The binder, a nanobody, covers a helical face and the adjoining loops of a two-component response regulator from Sandaracinus amylolyticus. This surface combines a hydrophobic patch with several acidic side chains.

The target sequence is: MARLLVAEDYDDFRELLADYLRARGHDVIEARNGAEAVEAARLEHPDAIVMDLMMPVRDGASATRELKSSSATRGIPVVAVTAAAPRGVPAQEICPGCDALVAKPVDFGTLLGTLASLLRS

The starting binder is: QVQLVESGGGLVQAGGSLRLSCAASGFISKNDIDYWYRQAPGKEREWVAAIIRADGFTRYADSVKGRFTISRDNAKNTVYLQMNSLKPEDTAVYYCNVEEWTASDRRVKYWGQGTQVTVSA

Residues are numbered sequentially along each chain, not by an antibody scheme. All structures and binding outcomes here are computational estimates, and none has been measured. Each step makes two mutations in the best binder so far, called the parent.

The first step puts valine in place of Ile52 and glutamine in place of Lys109. The model says this strengthens the interface. In CDR2, the smaller valine still lies against target Leu16 and Phe108 but no longer reaches Tyr20. In CDR3, glutamine keeps the hydrogen bond to target Tyr10 without lysine's packing. These contacts do not explain the gain. The variant becomes the parent.

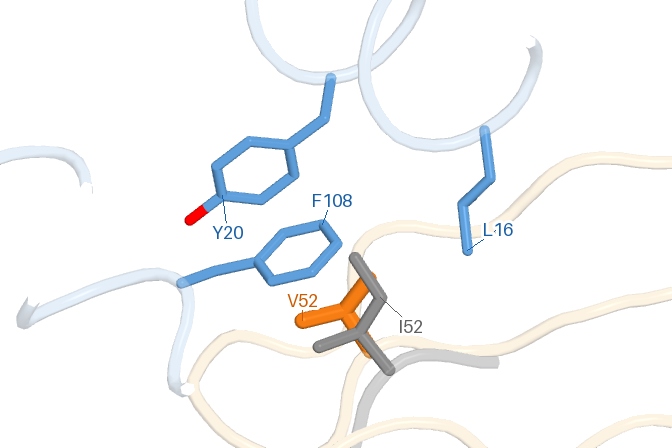
Valine (orange) in place of Ile52 (gray), with target Leu16, Tyr20 and Phe108 in blue. Only one of the repeated predictions is pictured each time, with dashes for its possible hydrogen bonds; a bond that most other predictions lack is treated as absent in the text.

For valine in place of Ile33 and isoleucine in place of Phe57, the model output is greatly impaired binding. In the parent, Ile33 of CDR1 touches target Phe13, Leu16 and Phe108, while Phe57 of CDR2 lies along target Leu16, Asp19, Tyr20 and Ala23. The variant cannot be placed reliably, but smaller side chains may cover this largely hydrophobic surface poorly. The parent stays.

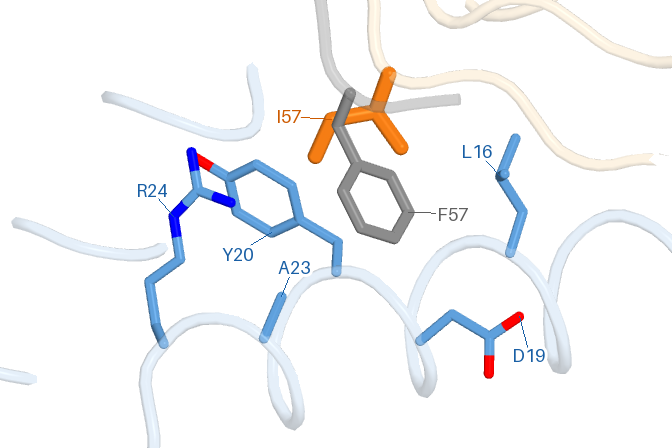
Isoleucine in place of Phe57, with target Leu16, Asp19, Tyr20 and Ala23.

With aspartate in place of Asn31 and glutamate in place of Asp105, predicted binding would be much weaker. Asn31 in CDR1 only grazes target Pro105, whereas Asp105 in CDR3 hydrogen-bonds to target Thr82 and the Ala83 backbone and forms a salt bridge with target Lys104. A longer side chain might overshoot these partners, though there is no dependable structure to show it. Neither mutation is kept.

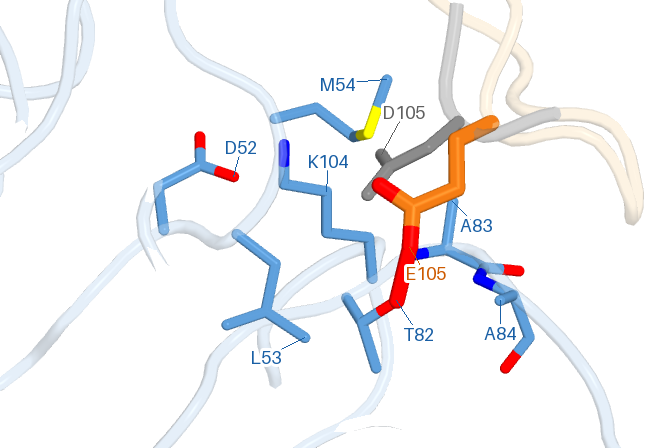
Glutamate in place of Asp105, with target Thr82, Ala83 and Lys104.

The model says that methionine in place of Ile33, with valine in place of Trp101, greatly weakens the interface. The broad CDR3 tryptophan rests on target Ala83, Lys104 and Pro105, a span valine probably cannot cover. Methionine may also fit the hydrophobic patch less well. The variant's position is uncertain, and it is dropped.

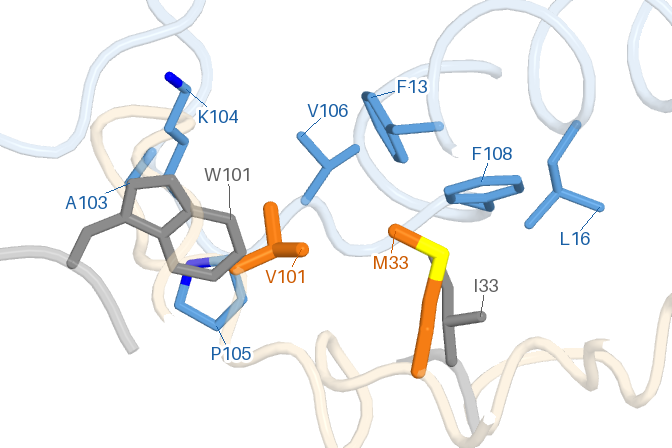
Methionine in place of Ile33 and valine in place of Trp101, overlaid on the parent's pose near target Phe13, Leu16, Lys104 and Pro105.

For serine in place of Asp32 and lysine in place of Ala54, the model returns improved binding. Ala54 in CDR2 has no regular partner, but lysine forms a salt bridge with target Asp107. In CDR1, serine removes a negative charge near that same aspartate and only brushes target Pro105. Both mutations plausibly improve the charge match, and both enter the parent.

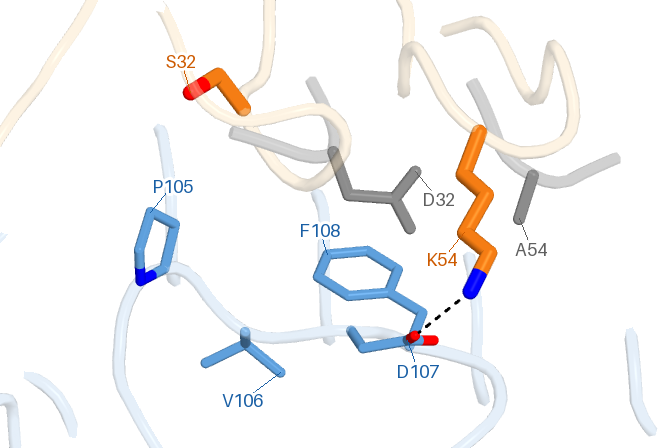
Serine in place of Asp32 and lysine in place of Ala54, with target Pro105 through Phe108.

On the next prediction, valine in place of Phe57 and isoleucine in place of Thr102 would make binding far weaker. No reliable complex emerges. Thr102 in CDR3 scarcely meets target Ala83, so losing the aromatic ring along the target helix is the likelier cause. The parent is retained.

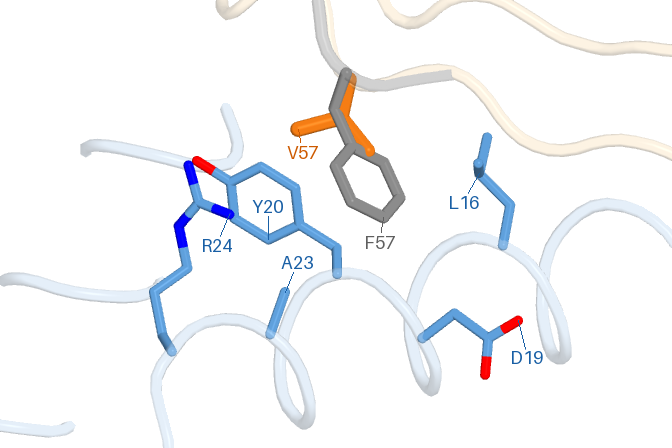
Valine in place of Phe57, overlaid on the parent's pose beside target Leu16, Asp19 and Tyr20.

Isoleucine in place of Arg53 with glutamine in place of Glu99, the model says, weakens the interface sharply. Position 53 in CDR2 makes no lasting contact in either form. Position 99 in CDR3 trades packing against target Tyr10 for a hydrogen bond to target Asp12, and binder Tyr37 loses its bond to Tyr10. This rearrangement may cost more than the new contacts of binder Trp101 and Arg107 return. The pair is discarded.

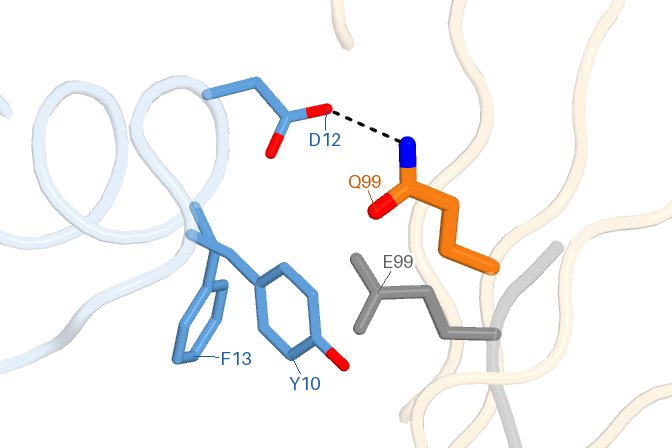
Glutamine in place of Glu99, with target Tyr10, Asp12 and Phe13.

For aspartate in place of Lys30, again with glutamine in place of Glu99, the model output is severely impaired binding. Neither residue at position 30 in CDR1 steadily touches the target. Gln99 again turns to target Asp12, while binder Asn31 loses target Val106 and Asp107. Added negative charge may be unwelcome near an acidic surface, but the two effects cannot be separated. The parent stands.

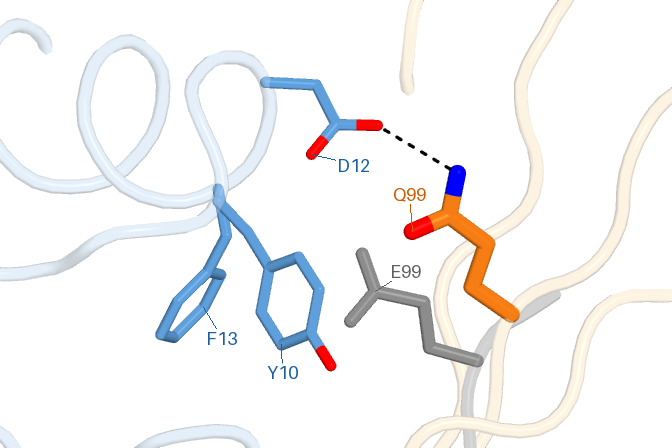
Target Tyr10, Asp12 and Phe13 around glutamine in place of binder Glu99.

Tyrosine in place of Trp101 and serine in place of Asp105 would, by prediction, make binding much weaker. Tyrosine keeps the tryptophan's partners. Serine, however, gives up the aspartate's hydrogen bonds and salt bridge and merely grazes target Ala83, which suggests that this polar network is the main loss. Both mutations are set aside.

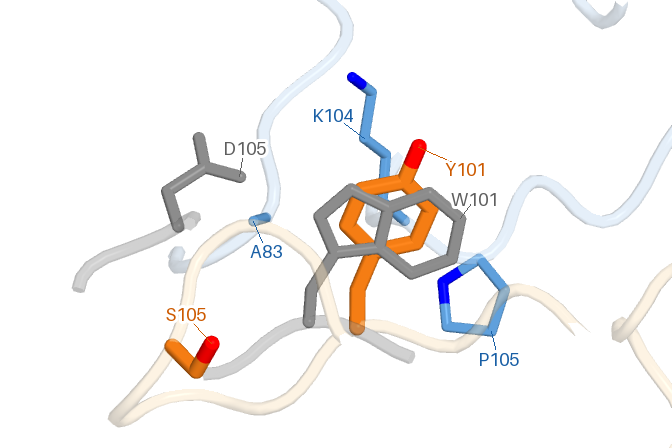
Tyrosine in place of Trp101 and serine in place of Asp105, with the parent overlaid on the new pose near target Ala83, Lys104 and Pro105.

The model says glutamine in place of Ser29, with asparagine in place of Gln109, greatly weakens the interface. Position 29 in CDR1 touches target Pro105 either way. Asparagine, one methylene shorter than glutamine, loses the hydrogen bond to target Tyr10, so reach probably matters at position 109. The parent is unchanged.

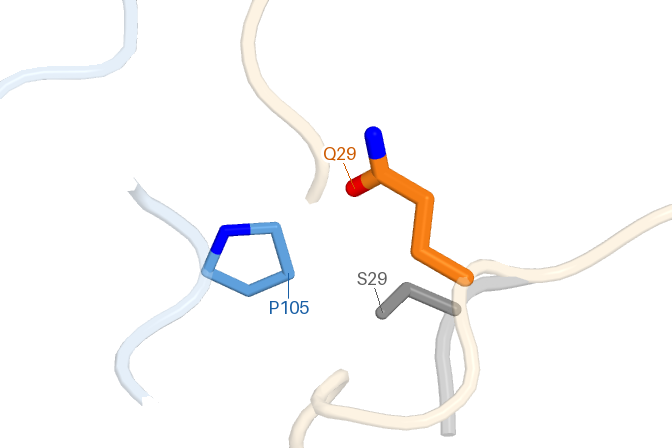
Glutamine in place of Ser29, beside target Pro105.

For methionine in place of Asp55 and leucine in place of Glu99, the model gives strongly impaired binding. Methionine in CDR2 gains contact with target Phe108, and leucine with target Phe13. Yet position 55 loses its hydrogen bond to target Tyr20, and binder Asp105 its bond to target Thr82. The extra nonpolar contact apparently fails to compensate, and the variant is dropped.

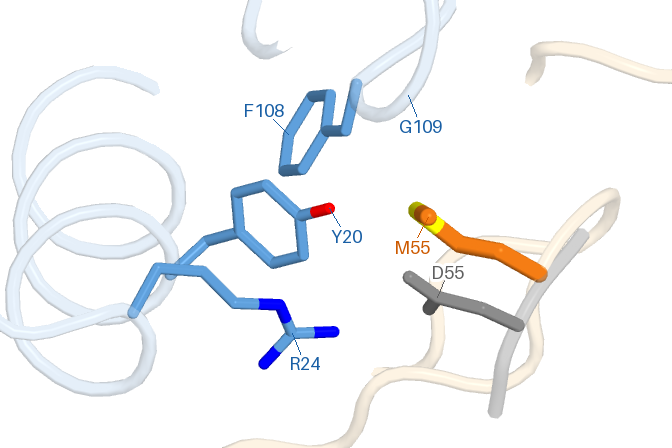
Methionine in place of Asp55, with target Tyr20, Arg24 and Phe108.

With valine in place of Ser29 and asparagine in place of Ile33, predicted binding would be weaker. Valine preserves the contact with target Pro105. Asparagine retains target Leu16 but loses Phe13, consistent with a polar amide suiting this hydrophobic patch poorly. Neither is carried forward.

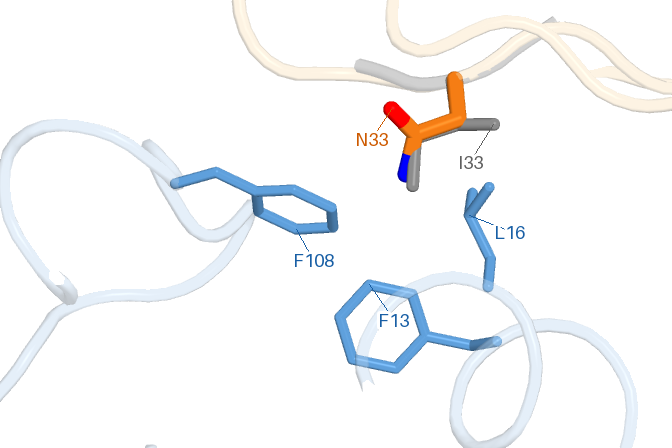
Asparagine in place of Ile33, with target Phe13, Leu16 and Phe108.

According to the model, arginine in place of Ala50 with tyrosine in place of Asp105 weakens the interface severely. Ala50 in CDR2 sits against target Leu16, where a long charged chain may not fit, and tyrosine cannot reproduce the salt bridge to target Lys104. Without a trustworthy pose, both explanations are tentative. The parent stays.

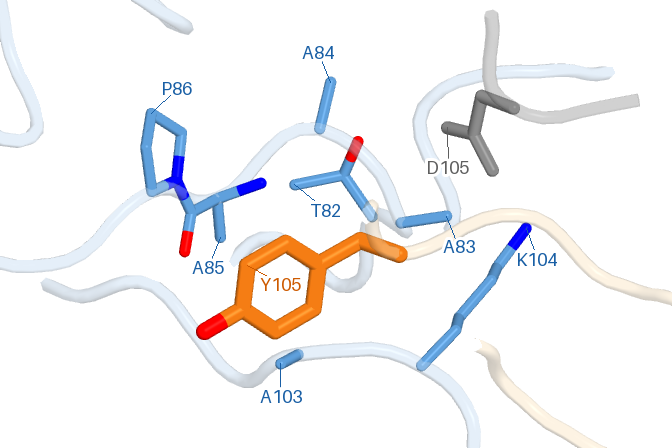
Tyrosine in place of Asp105, overlaid on the parent's pose near target Thr82, Ala83 and Lys104.

For isoleucine in place of Asp34 and glutamine in place of Glu99, the model output is improved binding. Here Gln99 stays against target Tyr10 and adds a hydrogen bond to it, although CDR2 loses some packing against target Leu16 and Tyr20. Position 34 in CDR1 has no stable target contact before or after. The same glutamine appears in two much poorer variants, so its value seems to depend on the accompanying mutation, which may influence where it points. This variant becomes the parent.

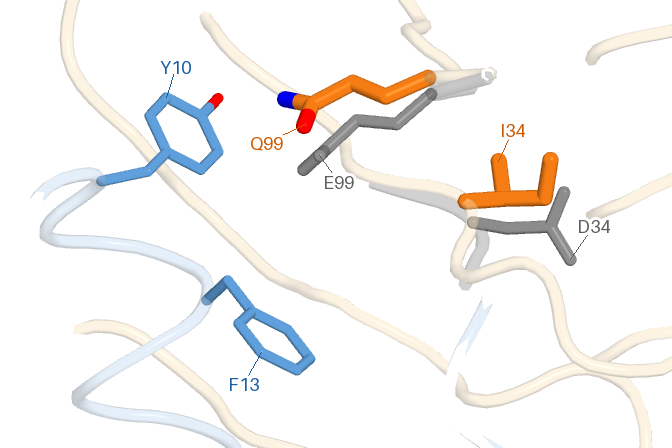
Isoleucine in place of Asp34 and glutamine in place of Glu99, with target Tyr10 and Phe13.

On this step's prediction, phenylalanine in place of Ala50 and tyrosine in place of Arg107 would make binding far weaker. In the parent, Ala50 just brushes target Leu16, and Arg107 of CDR3 leans on target Tyr10. Either new ring might crowd its site, but the variant cannot be positioned with confidence. It is not kept.

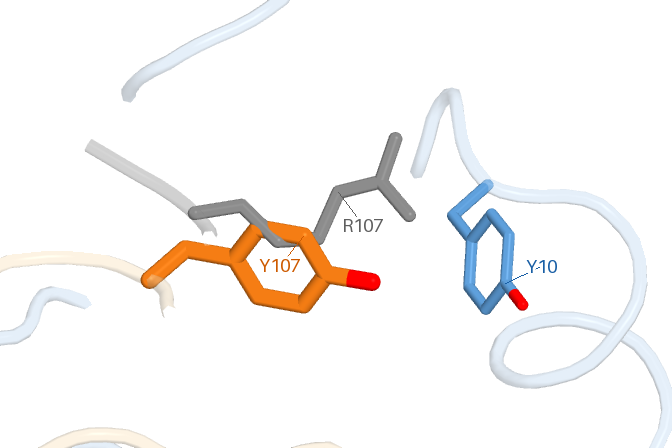
Tyrosine in place of Arg107, overlaid on the parent's pose beside target Tyr10.

The best design overall therefore carries Ser32, Ile34, Val52, Lys54, Gln99 and Gln109. Its interface is modelled with confidence, and its predicted binding is far better than that of the starting binder.

Its sequence is: QVQLVESGGGLVQAGGSLRLSCAASGFISKNSIIYWYRQAPGKEREWVAAIVRKDGFTRYADSVKGRFTISRDNAKNTVYLQMNSLKPEDTAVYYCNVQEWTASDRRVQYWGQGTQVTVSA

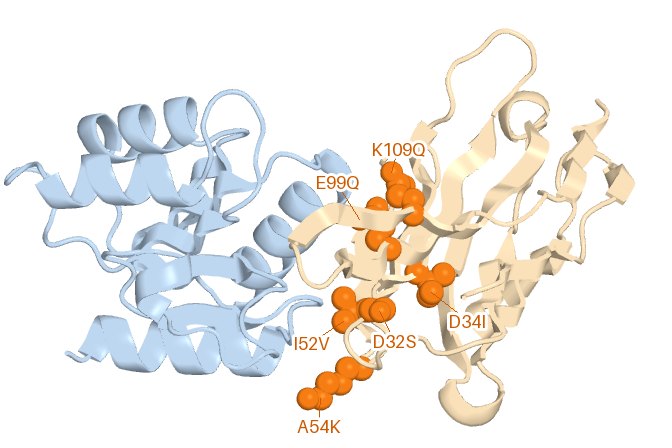
The final complex, with the target pale blue, the binder pale orange and side chains that differ from the start as orange spheres.

Against this target, the predictions favor a hydrophobic center with well-placed polar groups around it. Binder Ile33, Val52 and the aromatic Phe57 together cover target Phe13, Leu16, Tyr20 and Phe108, while binder Trp101 lays a broad ring on the adjoining loops. Binder Arg59 supplies positive charge for target Glu15 and Asp19, as Lys54 does for target Asp107. A short carboxylate at binder position 105 engages target Thr82, Ala83 and Lys104, and binder Tyr37, Gln99 and Gln109 hydrogen-bond to target Tyr10.

Because the mutations come in pairs, individual contributions remain inferences. Within that limit, the predictions argue against shrinking the binder's rings at 57 and 101 to aliphatic chains, replacing Ile33 or Asp105, adding bulk at 50, shortening Gln109, or trading hydrogen bonds for nonpolar contact alone.